# An antibody Fv against a Porphyromonas MmcQ-like protein

The surface covered on this MmcQ-like protein from Porphyromonas is built largely from loops and neighboring strands. One loop displays a proline and a phenylalanine, another a histidine and a leucine, and charged side chains lie around them.

Target sequence: MTDIIQVREFCLSLPEATESFPFDDQTLVFKVMGKIFAIIPLDEEKESVALKSTEEVARKIRERYDSNVIPAPHLNKKYWSRIRLQREIPSALVEQLIKHSYCCVVKKLPKYLIKEYPQLLSVDDEAFDF

Starting antibody Fv: VH: EVQLVQSGAEVKKPGASVKVSCKASGYIFTDYWIYWVRQAPGQGLEWIGEIILSADEINFNEKFKSRATLTVDTSTSTAYLELSSLRSEDTAVYYCARAFSDTYWGQGTLVTVSS VL: DIQMTQSPSSLSASVGDRVTITCKASQNIEKYLAWFQQKPGKAPKGLIRSAKTLQSGVPSRFSGSGSGTDFTLTISSLQPEDFATYYCQQLYDSELTFGQGTKVEIK

Structure prediction before any mutation:
């Protein structure tokens, strides 16, 4: 994924994903069952996406891509990273990170939602090759 | 149209607890975060902590982490701050605020801790 | 945590004056800085978000500038209702912090 349009399309392809501008017309937010899994700031010069991960994944991707993967603002920096969409970041890695974020969020949803929407578990959270 | 209405003033003895409510209206309650701030007499603003429902996050100023509890009731669009083991230095006006985008503040709740 | 330092701590100015207040962060906070106004006995009121974005309903005489570590609030023509204490706040970190405040008194 090389731009925010591709990122948006991929986010919306995930089960029960929705998009909205809940805060202002400059912040595109993607949710699953009311919980944020991706944020695209539209008012920034460089295109980026904020994504959730495990602490270990966040630490490893920031270490590997230190100029293009940094802690996200506002949210808990232990788990939320800002991924700048630059050529140095592989497109397949961005897709994997989006899926990982989605899965991290789904894992914490109430069990009755998982029971009602089993397709939420259909997204593969593949191991990262660092 | 955005309104945050807080519960009334409280008088407490040292060692007690207080629970301040903050009822929100005029927006989608679960889309924004609520944070709590206090202001001791003649002093500046001190951030206590926040709850971000859409991100499943609760964050605290370390000073308050052991004594503060933040909760919400989404059915009534109401946020709560509970502060335990009160001391005289906890005497302050306590505010809730809705953040992320434009910030709106509650009217404040005076909590007086005296023996 | 991120420390926010305001200058000056207080100032006096006349109606019509241009007033500037500065806020310095102890580390880079990018644009994640808000400004608030508080009048005696009242709750704070939001003025500026994201360093320079005017909150809805705030008069255009208020403006914000800066990024990184150095930020400025400007009141282009001070009005009698602008007598207040002004606070900056960083929202870059999950532990939010305020500046110590700047009291603006009208002569």
């Amino acid at each position: 994924m090389t731009d925010i349009i591709q990122v948006r399309e991929f986010c919306l392809s995930l089960p029960e994903a929705t998009e909205s501008f809940p805060f202002d017309d400059q912040t595109l937010v993607f949710k699953v069952m009311g919980k944020i899994f991706a944020i695209i700031p539209l008012d920034e010069e460089k295109e980026s996406v904020a994504l959730k991960s495990t602490e270990e994944v966040a630490r490893k991707i920031r270490e590997r891509y230190d100029s293009n993967v940094i802690p996200a603002p506002h949210l808990n920096k232990k788990y939320w990273s800002r991924i700048r969409l630059q050529r140095e970041i592989p497109s397949a890695l961005v897709e994997q990170l989006i899926k990982h974020s989605y899965c991290c969020v789904v894992k914490k949803l109430p069990k009755y939602l998982i029971k009602e929407y089993p397709q939420l578990l259909s997204v593969d959270d593949e191991a990262f090759d660092f | 149209e955005v309104q945050l209405v807080q519960s009334g003033a409280e008088v407490k003895k040292p060692g007690a607890s207080v629970k301040v409510s903050c009822k929100a209206s005029g927006y989608i309650f679960t889309d924004y975060w609520i944070y709590w701030v206090r202001q001791a007499p003649g002093q500046g603003l001190e951030w206590i902590g926040e709850i971000i429902l859409s991100a499943d996050e609760i964050n605290f100023n370390e000073k308050f982490k052991s004594r503060a509890t933040l909760t919400v009731d989404t059915s009534t669009s109401t946020a709560y701050l509970e502060l335990s083991s009160l001391r005289s230095e906890d005497t302050a006006v306590y505010y809730c605020a809705r953040a992320f985008s434009d910030t709106y503040w509650g009217q404040g709740t005076l909590v007086t801790v005296s023996s | 945590d991120i420390q926010m330092t305001q200058s000056p701590s207080s100032l006096s100015a006349s109606v019509g004056d241009r007033v500037t207040i500065t806020c310095k962060a102890s580390q880079n906070i990018e644009k994640y800085l808000a400004w608030f106004q508080q009048k005696p006995g009242k709750a704070p009121k939001g003025l500026i978000r994201s360093a320079k974005t005017l909150q809805s309903g705030v008069p255009s005489r208020f403006s914000g500038s800066g990024s990184g570590t150095d930020f400025t609030l400007t009141i282009s023509s001070l009005q009698p209702e602008d007598f207040a204490t002004y606070y900056c706040q960083q929202l870059y970190d999950s532990e939010l912090t305020f500046g110590q405040g700047t009291k603006v008194e009208i002569k």

All structures and outcomes here are model predictions, and none comes from an experiment. Each variant is compared with the template, the best design so far. Numbering runs sequentially along each chain; antibody residues are marked heavy or light, and all others belong to the target.

## Around target Phe23

The first variant has tryptophan in place of heavy Phe100, which packs on Phe23 from CDR-H3, and lysine in place of light Arg49, a framework residue salt-bridged to Asp24. Computed binding is essentially unchanged, and the template stays. Tryptophan reaches His74 as well as Phe23, while lysine finds no steady partner, so a gain may offset a loss.

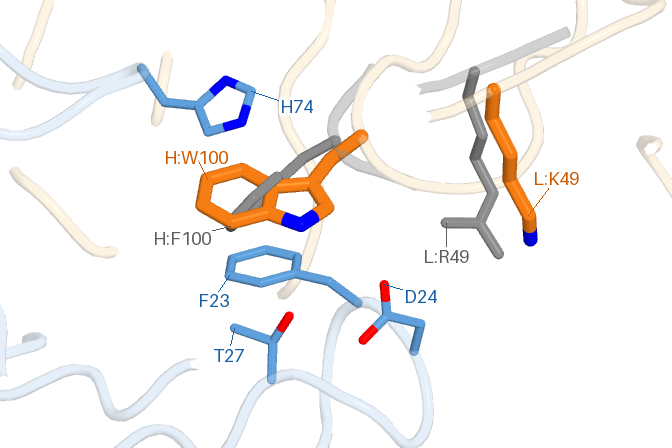
Heavy Phe100 to tryptophan and light Arg49 to lysine near Phe23, Asp24 and His74, with old side chains gray, new ones orange and target residues blue. Dashes in these pictures mark polar contacts in a single prediction; the text goes by what most predictions agree on, which may be fewer bonds.

In CDR-H1, heavy Tyr32 hydrogen-bonds to the Pro22 backbone and leans on Phe23. Histidine in its place is favored by the calculation, and this variant becomes the template. The hydrogen bond survives without the packing. The smaller ring may fit more comfortably, though the contacts alone do not explain the gain.

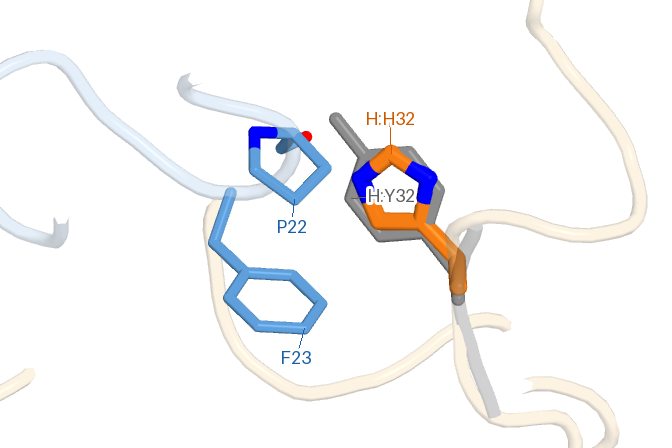
Histidine in place of heavy Tyr32, beside Pro22 and Phe23.

Next comes proline in place of heavy Phe100, which now touches both Phe23 and His74. The variant ranks level with the template and is set aside. Proline holds only Phe23, and heavy Trp33 loses contact with Leu75. An aromatic ring at heavy position 100 appears dispensable.

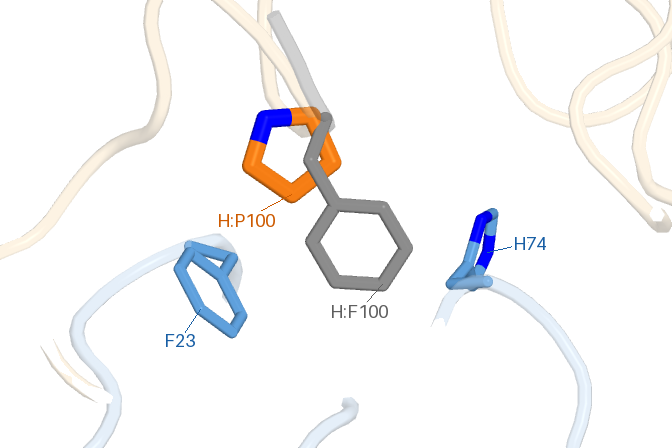
Proline in place of heavy Phe100, near Phe23 and His74.

The same proline is then paired with phenylalanine in place of heavy Trp33, a CDR-H1 residue resting on His74 and Leu75. This combination is expected to be a stronger binder, and both changes are kept. Heavy Phe33 spans Phe23, His74 and Leu75, while proline again contacts Phe23. Since proline alone was neutral, the gain probably comes from phenylalanine linking the two target loops, perhaps with room supplied by proline.

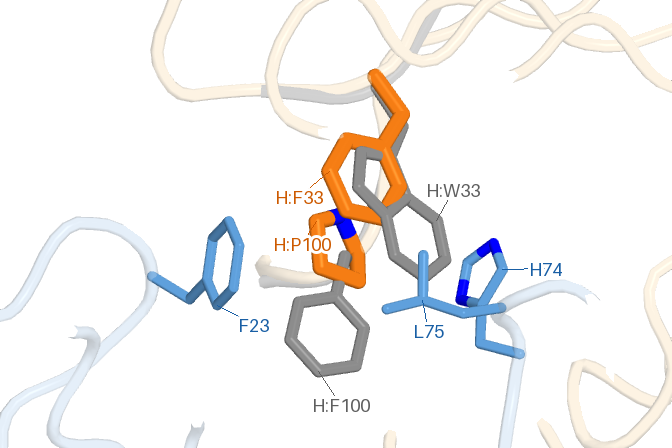
Phenylalanine at heavy 33 and proline at heavy 100, with Phe23, His74 and Leu75.

## The His74 loop and the Lys35 strand

Heavy Glu57, in CDR-H2, packs on Leu75 and Asn76 and hydrogen-bonds to Trp80 and the Asn76 backbone. Light Tyr92, in CDR-L3, lies against Pro73 and Lys77, its backbone bonding to His74 and Lys77. Phenylalanine in place of the glutamate, with aspartate in place of the tyrosine, is strongly disfavored by the calculation and is dropped. Phenylalanine keeps the packing but cannot make the hydrogen bonds; aspartate keeps only the backbone bonds. Either loss could contribute.

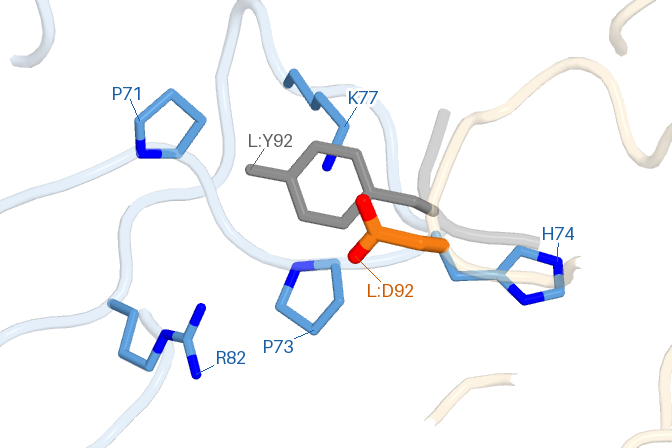
Aspartate in place of light Tyr92, near Pro73, His74 and Lys77.

Heavy Ser54, also in CDR-H2, touches Ile36 and shares a backbone hydrogen bond with it. With aspartate in its place, computed binding goes down, so serine stays. Aspartate preserves both contacts and even adds a salt bridge to Lys31. Stripping water from a charge beside nonpolar Ile36 may cost more than that bridge returns.

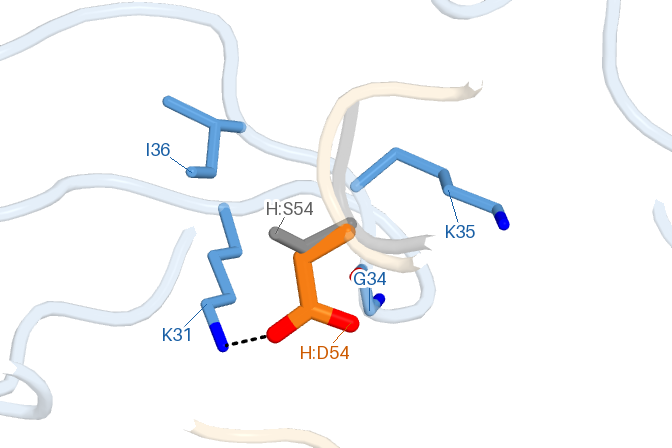
Aspartate in place of heavy Ser54, with Lys31, Lys35 and Ile36.

Another variant puts alanine in place of heavy Pro100, on Phe23, and valine in place of light Tyr92, on Pro73 and Lys77. It ranks far lower and is discarded. Alanine still meets Phe23, and valine retains Pro73 and the backbone bonds, giving up only the packing on Lys77. These modest differences hardly explain the drop; losing proline's rigidity might contribute.

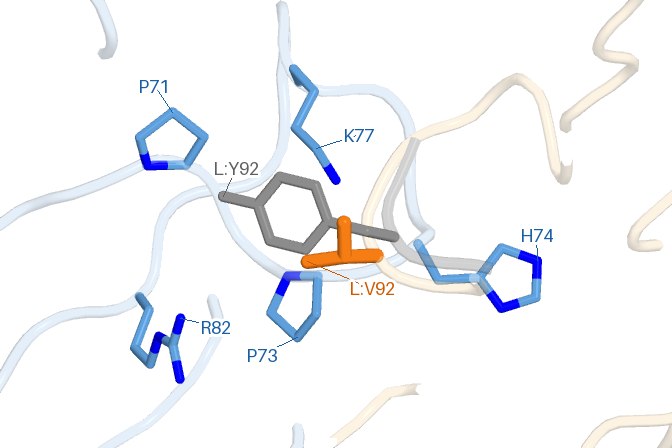
Valine in place of light Tyr92, near Pro73, His74 and Lys77.

Heavy Leu53 in CDR-H2 bonds to Lys35 through its backbone, and heavy Ser101 in CDR-H3 packs on Phe23. Glutamate in place of the leucine and glycine in place of the serine are together predicted to stabilize the complex, and both join the template. Glutamate adds a salt bridge to Lys35. Glycine only grazes Phe23, but heavy Pro100 now reaches His74 and light Arg49 packs on Asp24. Charge pairing, a closer fit or both may be responsible.

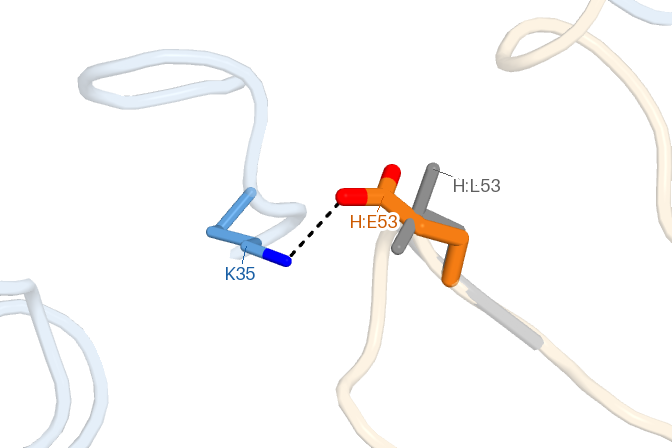
Glutamate in place of heavy Leu53, beside Lys35.

In CDR-L3, glycine goes in place of light Leu91, which contacts His74, and glutamate in place of light Tyr92, which covers Pro73 and Lys77. The calculation shows no real preference, leaving the template as it is. Glycine's backbone bonds to His74, and glutamate forms a salt bridge with Lys77. These polar contacts may compensate for packing lost here and at heavy Pro100 and light Arg49.

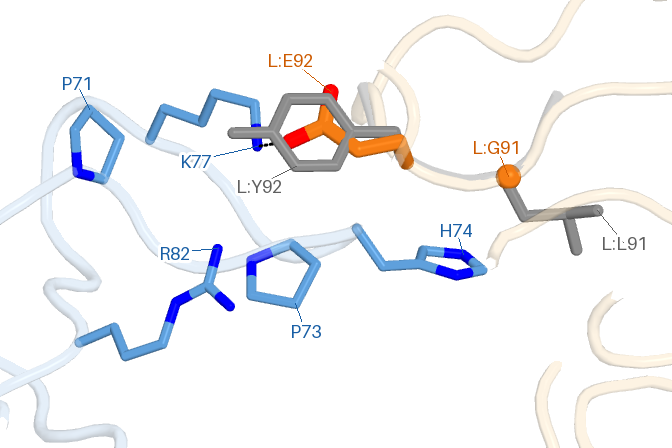
Glycine at light 91 and glutamate at light 92, near Pro73, His74 and Lys77.

## The central patch and its charged rim

Heavy His32 bonds to the Pro22 backbone, and heavy Phe33 bridges Phe23, His74 and Leu75. A variant with glycine in place of the histidine and glutamate in place of the phenylalanine is expected to be a weaker binder and is not kept. Heavy Arg98 takes over the Pro22 bond. The new glutamate hydrogen-bonds to His74, but heavy Glu50 stops doing so, and packing on Phe23 and Leu75 thins. Exchanging polar partners probably cannot make up for the lost nonpolar cover.

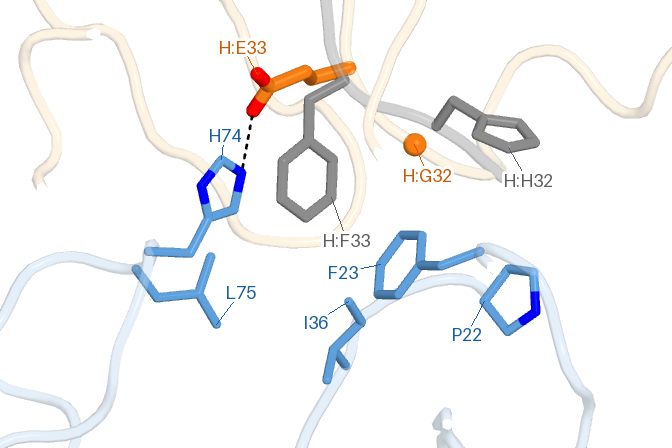
Glycine at heavy 32 and glutamate at heavy 33, with Pro22, Phe23, His74 and Leu75.

Heavy Thr30 only brushes Lys31, while light Glu30, in CDR-L1, pairs with Arg82 despite lying near the like-charged Glu44. With aspartate in place of the threonine and glutamine in place of the glutamate, computed binding falls sharply, and neither is adopted. Aspartate makes no lasting contact, and glutamine scarcely reaches Ile70 and Arg82. Light Tyr32 gains a hydrogen bond to Arg82, but the lost salt bridge and reduced central packing are plausible costs.

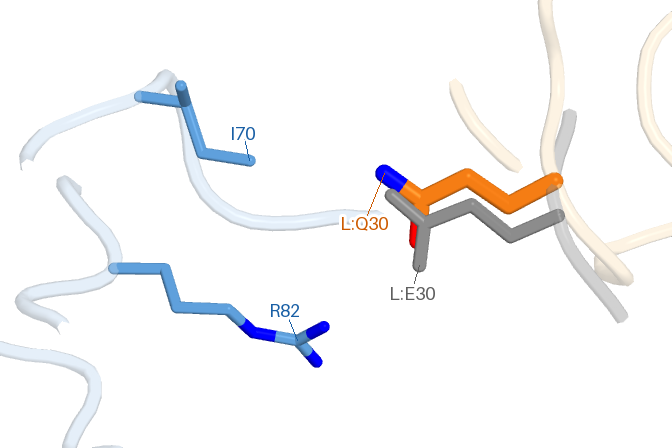
Glutamine in place of light Glu30, near Ile70 and Arg82.

Back in CDR-H3, tyrosine goes in place of heavy Pro100, on Phe23 and His74, and leucine in place of heavy Gly101, at the edge of Phe23. The pair is predicted to destabilize the complex severely, so the template stands. Tyrosine adds a hydrogen bond to His74, and leucine packs on Phe23 and Asp24, bonding backbone to backbone with Phe23. Yet heavy Phe33, light Arg49 and light Leu91 each lose a packing contact. Large rings were tolerated earlier at heavy 100, so leucine or the combined bulk may be crowding neighbors.

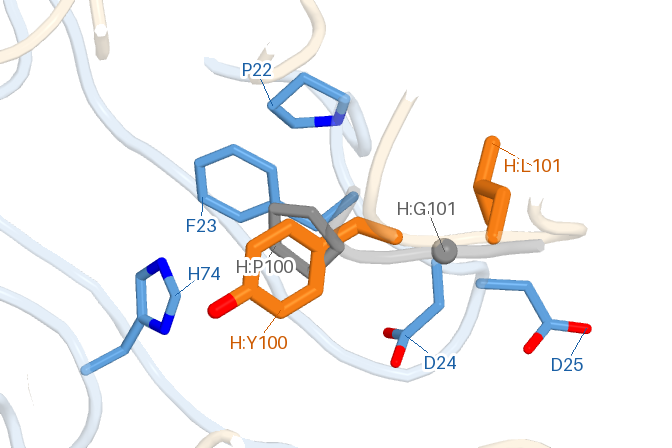
Tyrosine at heavy 100 and leucine at heavy 101, with Phe23, Asp24 and His74.

Heavy Asp31 in CDR-H1 packs on Pro22 and pairs with Lys31; heavy Asn59 in CDR-H2 just grazes Asn76. Threonine in place of the aspartate, with tryptophan in place of the asparagine, ranks much lower and is left behind. Threonine loses both the bridge and the packing. Tryptophan settles on Asn76, but heavy Glu57 loses Leu75 and light Leu96 loses His74, suggesting that the large ring may disturb its surroundings.

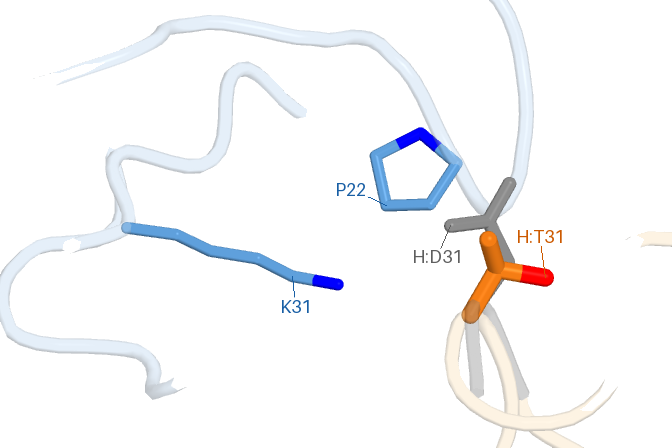
Threonine in place of heavy Asp31, near Pro22 and Lys31.

Glutamine in place of that same heavy Asp31 is combined with leucine in place of light Tyr92, the partner of Pro73 and Lys77. Computed binding holds about steady, and the template is retained. Glutamine keeps Pro22 without the salt bridge; leucine keeps Pro73 and the His74 backbone bond but releases Lys77. Neither the Lys31 bridge nor the tyrosine seems essential, so their loss alone is unlikely to explain the earlier steep declines.

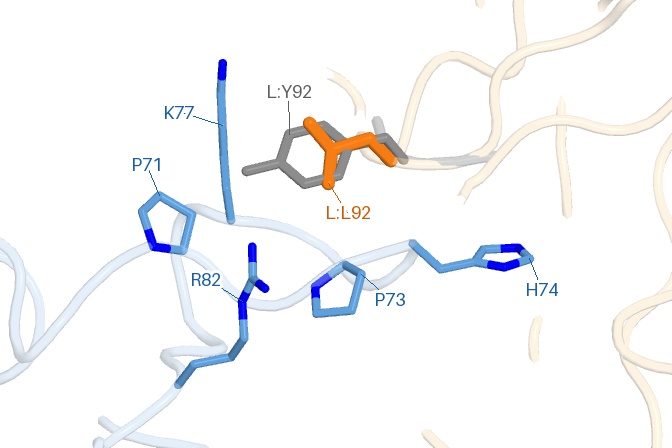
Leucine in place of light Tyr92, near Pro73, His74 and Lys77.

## The interface as a whole

The best design carries heavy His32, Phe33, Glu53, Pro100 and Gly101, with the light chain unchanged. It is expected to be a much stronger binder than the starting antibody, and its interface is modelled with confidence.

Final sequence: VH: EVQLVQSGAEVKKPGASVKVSCKASGYIFTDHFIYWVRQAPGQGLEWIGEIIESADEINFNEKFKSRATLTVDTSTSTAYLELSSLRSEDTAVYYCARAPGDTYWGQGTLVTVSS VL: DIQMTQSPSSLSASVGDRVTITCKASQNIEKYLAWFQQKPGKAPKGLIRSAKTLQSGVPSRFSGSGSGTDFTLTISSLQPEDFATYYCQQLYDSELTFGQGTKVEIK

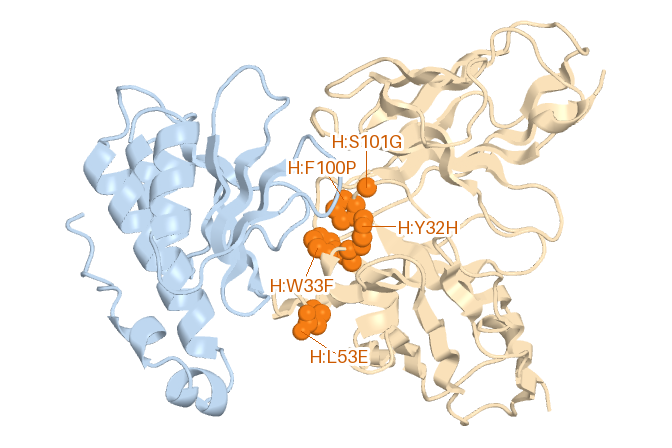
The final complex, with the target pale blue, the antibody pale orange and side chains differing from the start as orange spheres.

The predictions favor nonpolar cover over target Phe23, His74 and Leu75, supplied by phenylalanine at heavy 33 beside a compact proline and glycine at heavy 100 and 101. Histidine at heavy 32 suits the Pro22 backbone. At the rim, the favored design places acids at heavy 53 and 56 against Lys35, at heavy 57 against Asn76 and Trp80, and at light 30 against Arg82, although these roles were not tested singly. Light 92 accepts varied side chains in some combinations, always keeping its backbone bond to His74.

The predictions argue against aspartate at heavy 54 and, less certainly because the changes came in pairs, against a charge at heavy 33 or added bulk at heavy 59 and 101. New contacts are not reliably favored when they come at the expense of the central packing.